The surface covered by this nanobody lay across two helices of a bacterial DUF4276 family protein, along with a neighbouring loop and strand.

Target sequence: MKDLVILVADKNMEYAVKGILSRPQALSIREISFNIFIHSYHDPGCLNEGHYFLQSALNQYRHALILFDREGCGREGLTRQELEELVEANLFRSGWQQAAAIVLEPELEIWVWSDSPQVAETLGWKNKQQDLKSWLIKKGFLQEGELKPSRPKESIEAVLKQVRKPRSSMLYRRLAEKVSFGRCTDEAFNKFKSTLQNWFSK

Starting nanobody: QVQLVETGGGLVQPGGSLRLSCTASGFSLSKYSMTWYRQAPGKQRELVAVIYGAIPETNYTDSVRGRFTISRDNTKNMVYLQMNSLKPEDTAVYYCNVPHSPSWGQGTQVTVSS

Here is the predicted structure of the unmutated complex.
Amino acid sequence: MKDLVILVADKNMEYAVKGILSRPQALSIREISFNIFIHSYHDPGCLNEGHYFLQSALNQYRHALILFDREGCGREGLTRQELEELVEANLFRSGWQQAAAIVLEPELEIWVWSDSPQVAETLGWKNKQQDLKSWLIKKGFLQEGELKPSRPKESIEAVLKQVRKPRSSMLYRRLAEKVSFGRCTDEAFNKFKSTLQNWFSK
Amino acid sequence: QVQLVETGGGLVQPGGSLRLSCTASGFSLSKYSMTWYRQAPGKQRELVAVIYGAIPETNYTDSVRGRFTISRDNTKNMVYLQMNSLKPEDTAVYYCNVPHSPSWGQGTQVTVSS
């Protein structure tokens, strides 16, 4: 029996989660066995059908986790916490005893932005007169004193356009492998980290 | 800073009852889901019960359903776990947790033994 089954909304999310889970010591957890699946209807599928999708995995995995973006899920009038609780309640009702839902707000890219110098390197920001943070401020993606852009996906896209690189799922994995977990203040990420630590303590 | 303190554990005979308390400081519990976890010697920590903050629902692991009741008192900023019909298999350290709190408290020991 494997430790964890994860349902995500798309390939970028799958790769980001793979990158985060590649560093169990940084999460203060043991090594775990896991599989990641993508729902074919993306965020709405995770929200409305995730518990149906995972029902076939009930006796193969001890823990279940569903991740999706609040933006685009089809019920954006609900808060992140309301959405998570509804999905979790459905998972428990379908027979899971160790399950959680993580709803990203605004979107996945908030997790992969950090003040680490490795973010700039991974995005390909090099041989520039202006450092990445200053450039983001000048372009209006980041305010002075902020740690992360308020529009994190648009900010990544703008940087990649500037350096003439495509936005790929592998980029998300590489960013996630570099991000500092201890400095993140995002509530969804803190729930993700805390859930894994409670389940998989060393 | 979030601080949670568990109390109310002890030694009890099979079939007995205990009420665990979780006291929160540094934040208000009224808007958050709260969970009880337990860890028996040599076993992994497992979720026992959850009370949701935004929806009016509770959930339990199958081994405690019908015997344990999770509840909250927002005026005292406390969450409770009422444990009835206790079995030797319920012997563990019990921990309360909020999703955004990564800390492990010391927990409260529950021992069910004849």

Numbering ran sequentially along each chain, not by an antibody scheme. The binder's CDR1 and CDR2 loops met the target helix spanning Gln81 to Arg93, while CDR3 met the one spanning Lys191 to Asn198. All structures and shifts in binding were computed, not measured. Each variant was compared with its parent, the best design so far, and only improvements were carried forward.

## Variant 1

In CDR1, p.Tyr32Phe and p.Ser33Asp replaced a tyrosine that grazed target Gln81 and Glu187 and a serine hydrogen-bonded to target Glu85. Predicted affinity fell far below the parent's. No reliable pose emerged, but aspartate beside Glu85 plausibly exchanged a hydrogen bond for charge repulsion.

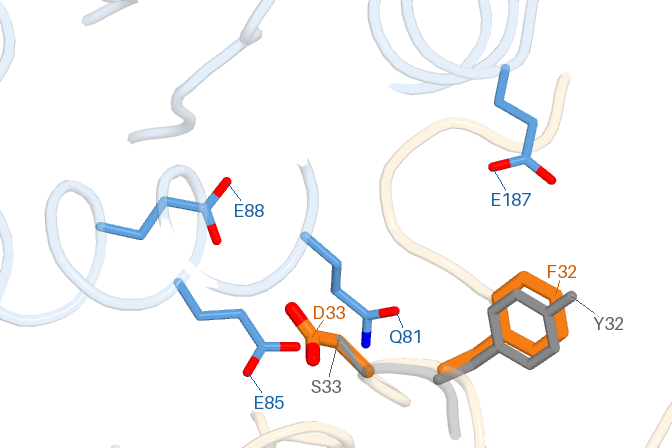
Changes p.Tyr32Phe and p.Ser33Asp on the parent's pose near target Gln81, Glu85 and Glu187, with old side chains gray, new ones orange and target residues blue. Only one of the repeated predictions is pictured each time, with dashes for its possible hydrogen bonds; the text counts only contacts that most of the models share.

## Variant 2

The changes p.Gly53Thr and p.Pro102Tyr altered a CDR2 glycine whose backbone bonded to target Glu85 and a CDR3 proline brushing target Ser194 and Gln197. The computed verdict was neutral. Thr53 kept the backbone bond, and Tyr102 rested against Gln197, apparently adding little.

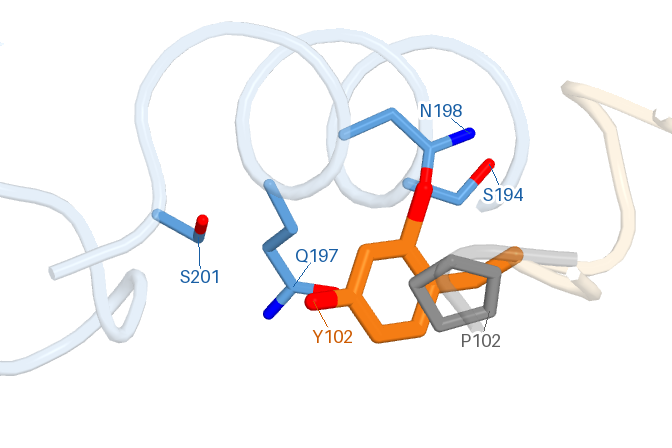
Change p.Pro102Tyr near target Ser194 and Gln197, with the parent overlaid on the new pose.

## Variant 3

Alone, p.Pro102Gly removed the same lightly engaged proline ring. On balance, predicted binding was essentially unaffected. Gly102 only skimmed target Asn198, suggesting that the interface depended little on that ring.

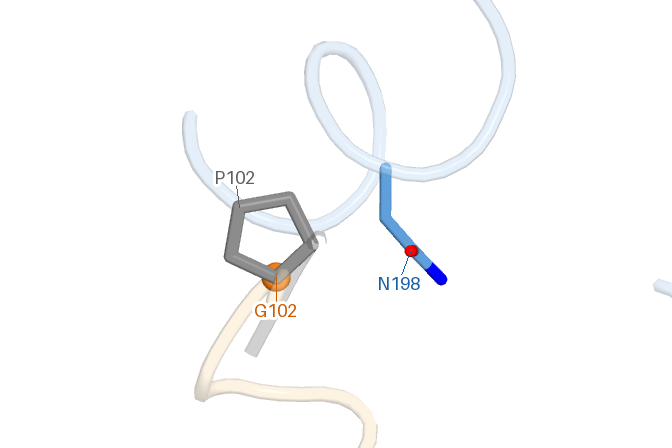
Change p.Pro102Gly near target Asn198, with the parent overlaid on the new pose.

## Variant 4

In CDR2, p.Tyr52Asp replaced a ring lying against target Glu85 and Glu88, while p.Ala54Leu enlarged an alanine touching target Gln81 and Glu82. The pair greatly underperformed the parent in predicted binding. The binder could not be placed confidently; an added acid among glutamates, or crowding by leucine, may have been responsible.

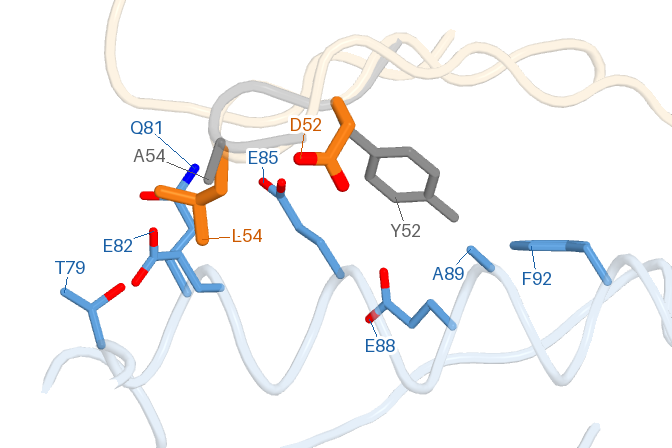
Changes p.Tyr52Asp and p.Ala54Leu on the parent's pose near target Gln81, Glu82, Glu85 and Glu88.

## Variant 5

In CDR3, p.Ser101Asn and p.Pro102Tyr replaced a serine with a backbone hydrogen bond to target Ser194 and the proline grazing Ser194 and Gln197. Following these changes, the modelled complex showed impaired binding. Tyr102 hydrogen-bonded to target Asn190, but Asn101 scarcely reached Ser194, so the lost bond may have outweighed the new one.

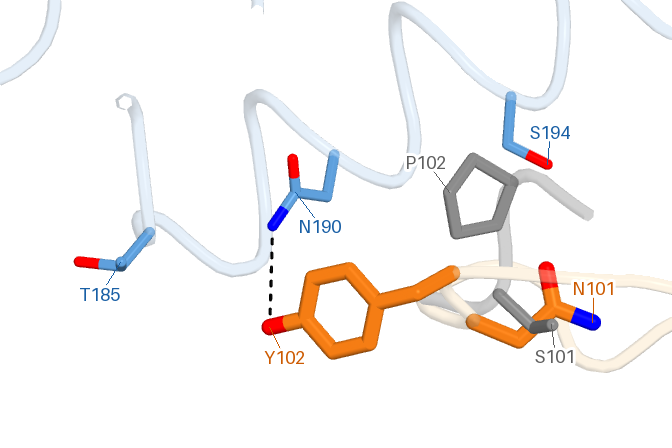
Changes p.Ser101Asn and p.Pro102Tyr near target Asn190 and Ser194, with the parent overlaid on the new pose.

## Variant 6

The CDR2 changes p.Ala54Asn and p.Asn59Lys affected residues resting on target Gln81 and Glu82, and on target Phe92, respectively. This binder was predicted to perform far worse than the parent. Without a dependable pose, the cause remained unclear.

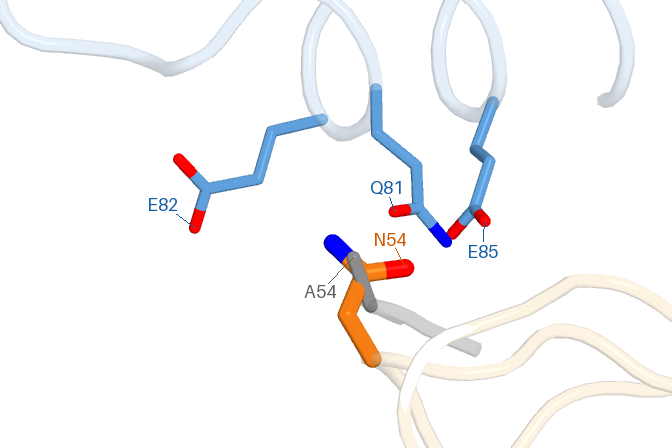
Change p.Ala54Asn on the parent's pose near target Gln81, Glu82 and Glu85.

## Variant 7

Here p.Lys31Arg in CDR1 accompanied p.Ala54Val. The lysine had a backbone bond to target Gln81; the alanine touched target Gln81 and Glu82 and bonded through its backbone to Glu85. Predicted affinity rose above the parent's, and both changes were kept.

Those contacts persisted and Val54 also pressed against Glu85, although binder Pro99 left target Lys191. Valine perhaps fitted the helix more snugly, but its effect could not be separated from arginine's.

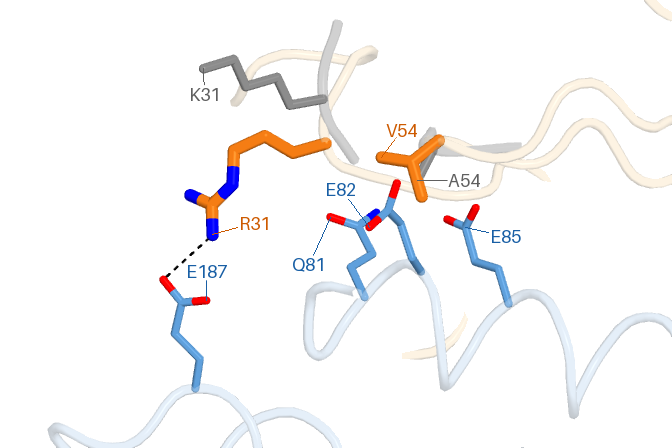
Changes p.Lys31Arg and p.Ala54Val near target Gln81, Glu82 and Glu85.

## Variant 8

The change p.Ile55Val shortened a CDR2 residue that nestled against target Glu85 and Leu86 and made a backbone bond to Glu85. The computed verdict was a large loss. No trustworthy pose remained, suggesting that isoleucine's one extra carbon helped seat the loop.

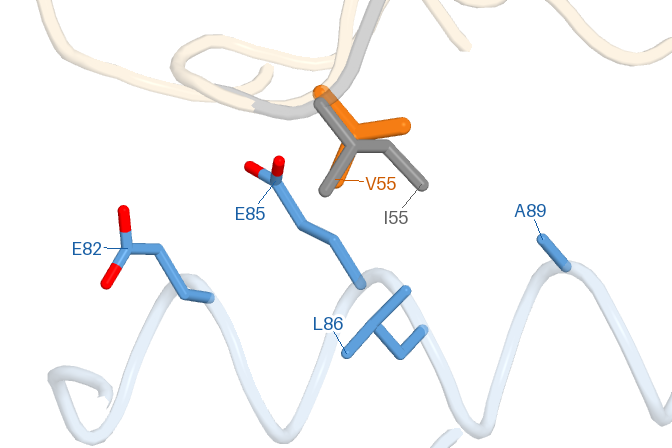
Change p.Ile55Val near target Glu85, Leu86 and Ala89.

## Variant 9

With p.Ile55Arg and p.Ser101Thr, the same isoleucine was replaced alongside a CDR3 serine that now just brushed target Asn198. The upshot was much poorer predicted binding. The pose was uncertain, but arginine may have suited the nonpolar contact at target Leu86 badly, despite the acids nearby.

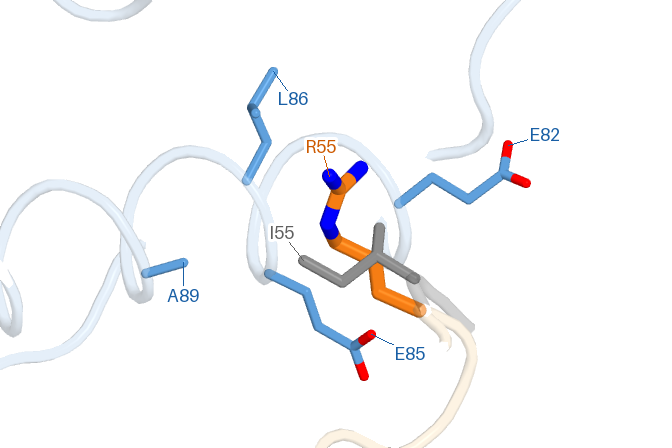
Change p.Ile55Arg near target Glu82, Glu85 and Leu86.

## Variant 10

The changes p.Tyr52Leu and p.Pro102Asn replaced a tyrosine now lying on target Glu85 and Ala89 and a proline against target Gln197. In predicted standing, the pair trailed the parent. Leu52 kept those neighbours and added target Phe92, while Asn102 met target Ser194. However, the pose shifted and binder Leu47 lost Phe92, so the new contacts perhaps came at the cost of overall fit.

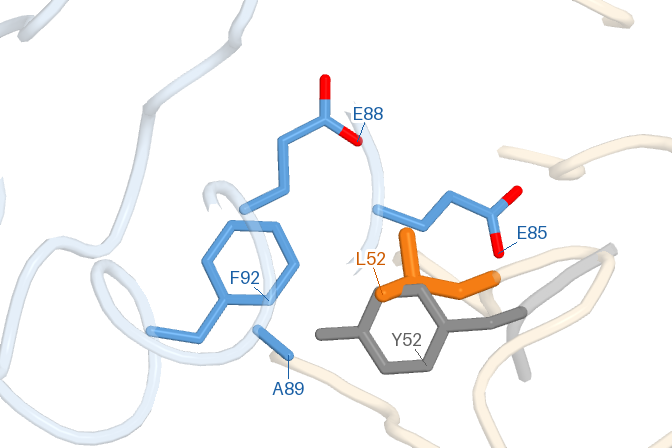
Change p.Tyr52Leu near target Glu85, Ala89 and Phe92.

## Variant 11

In CDR3, p.Pro99Asn replaced a proline that no longer had a steady target contact. Afterwards, the modelled complex showed improved binding, and this variant became the parent. Asn99 only grazed target Lys191, while binder Pro102 gained contact with target Asn198. Proline restricts the backbone, so its removal may have let the loop settle better.

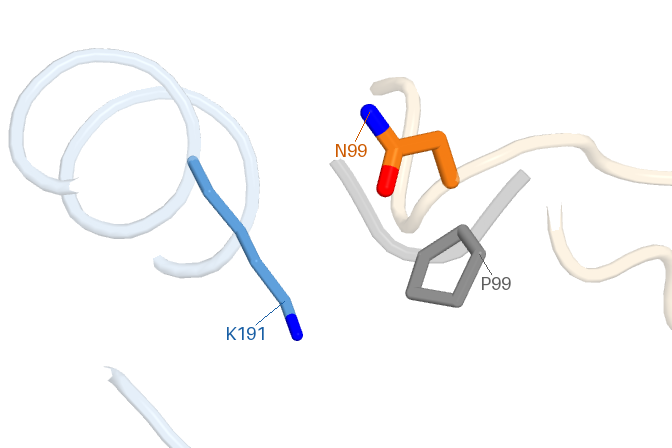
Change p.Pro99Asn near target Lys191.

## Variant 12

The changes p.Ser28Thr and p.His100Tyr involved a CDR1 serine without lasting target contact and a CDR3 histidine against target Ala100 and Thr195. The binder was predicted to outperform the parent, and both changes were carried forward.

Tyr100 kept histidine's partners, also reached target Glu88, Ala99 and Lys191, and hydrogen-bonded to the Ala99 backbone. Target Asn198 gained a backbone bond with binder Ser101 but lost its Pro102 contact and its hydrogen bond with binder Trp104. Thr28 remained unengaged, making the longer, hydroxyl-tipped side chain the likelier contributor, though it was not tested alone.

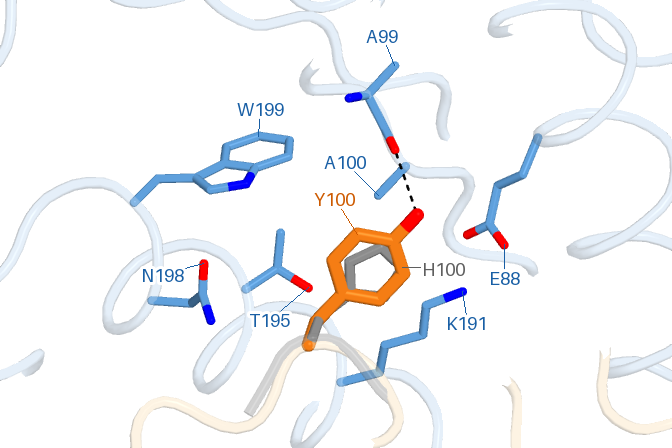
Change p.His100Tyr near target Glu88, Ala99, Ala100, Lys191 and Thr195.

## Variant 13

Together, p.Ser33Asn and p.Tyr100Phe altered the serine bonded to target Glu85 and the tyrosine bonded to target Ala99. Expected affinity stood far below the parent's. Asn33 bonded to target Glu88 instead, and Phe100, lacking the hydroxyl, merely brushed target Ser194. Losing either anchor could have explained the drop.

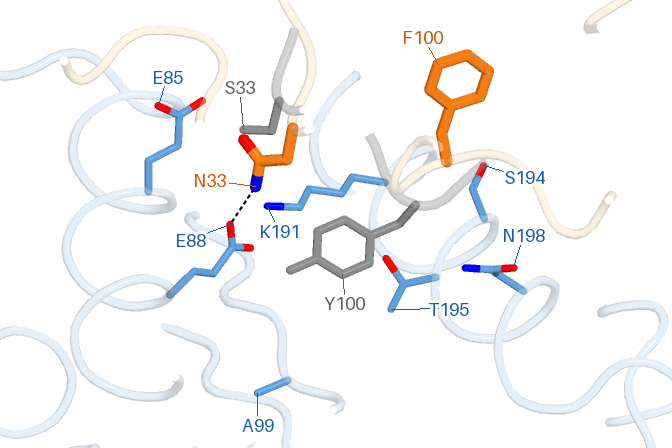
Changes p.Ser33Asn and p.Tyr100Phe near target Glu85, Glu88, Ala99 and Ser194.

## Variant 14

The single change p.Gly53Asn added a side chain where the binder's backbone bonded to target Glu85. The predicted verdict was a heavy loss. Asn53 kept that bond and added one to target Gln81, while target Asn198 traded its bond with binder Ser101 for one with Trp104. These contacts did not explain so large a decline, especially as threonine had been tolerated here.

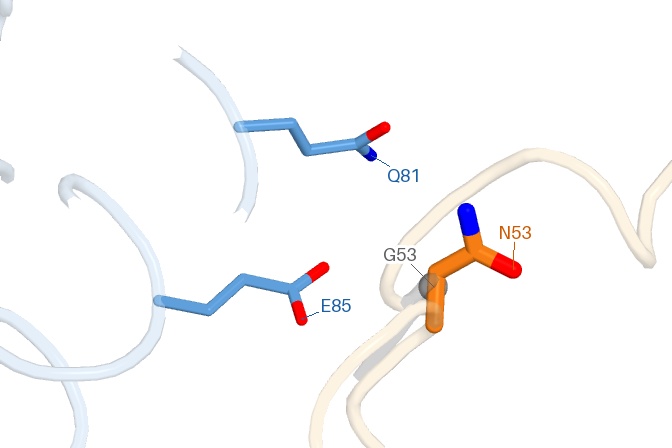
Change p.Gly53Asn near target Gln81 and Glu85.

## Variant 15

In CDR2, p.Ile55Tyr and p.Asn59Arg replaced the isoleucine against target Glu85 and Leu86 and the asparagine against target Phe92. The bottom line was far poorer computed binding. No convincing pose was found, possibly because one or both larger side chains crowded the helix.

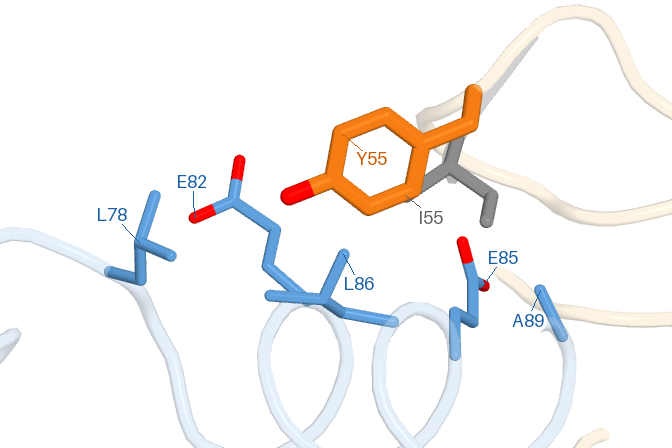
Change p.Ile55Tyr near target Glu82, Glu85 and Leu86.

## Variant 16

The changes p.Ile55Thr and p.Ser101Phe replaced that isoleucine and the serine with a backbone bond to target Asn198. The pair ranked far behind the parent in predicted binding. Thr55 hydrogen-bonded to target Glu85 but lost Leu86, and Phe101 hardly touched target Ser194. The pose shifted and binder Tyr100 lost its bond to target Ala99, suggesting that new polar contacts could not make up for disturbing both loops.

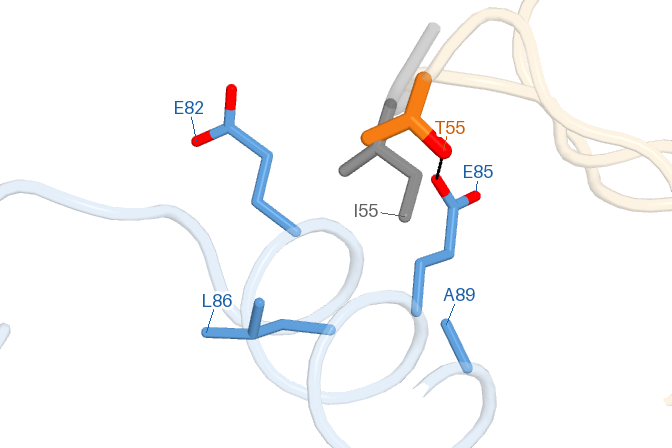
Change p.Ile55Thr near target Glu85, Leu86 and Ala89.

## The resulting design

Variant 12 was the best overall, with predicted binding far better than the starting nanobody's and a confidently modelled interface. It carried p.Ser28Thr, p.Lys31Arg, p.Ala54Val, p.Pro99Asn and p.His100Tyr.

Final sequence: QVQLVETGGGLVQPGGSLRLSCTASGFTLSRYSMTWYRQAPGKQRELVAVIYGVIPETNYTDSVRGRFTISRDNTKNMVYLQMNSLKPEDTAVYYCNVNYSPSWGQGTQVTVSS

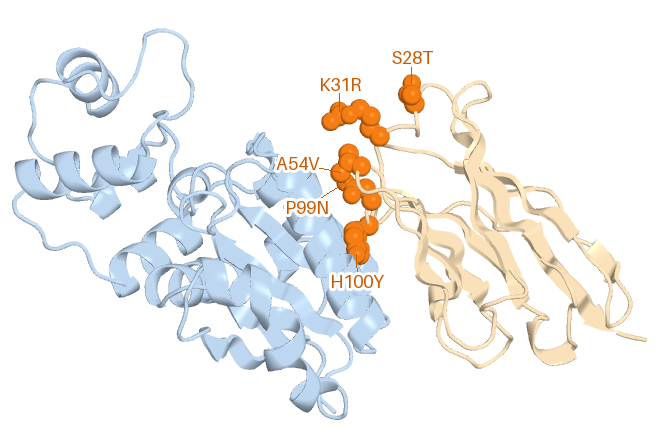
The final complex, with the target pale blue, the binder pale orange and side chains differing from the start as orange spheres.

On the acidic helix, the predictions favored surrounding target Glu85 with hydrogen bonds from binder Ser33 and the backbone of residues 53 to 55. Closely fitted side chains completed the binder's grip: tyrosine at 52, compact valine at 54 (introduced with Arg31) and especially isoleucine at 55, against target Leu86. Binder Leu47 and Asn59 covered target Phe92, and binder Glu57 paired with target Arg93.

In CDR3, the predictions favored asparagine over proline at 99, a tyrosine at 100 able to bond to the target strand, and serine at 101, while 102 was more permissive. They argued against replacing binder Ile55, even with valine, or placing asparagine at 53. Less certainly, since these changes came in pairs, they disfavored acids at 33 or 52, long basic side chains at 59 and removal of the Tyr100 hydroxyl.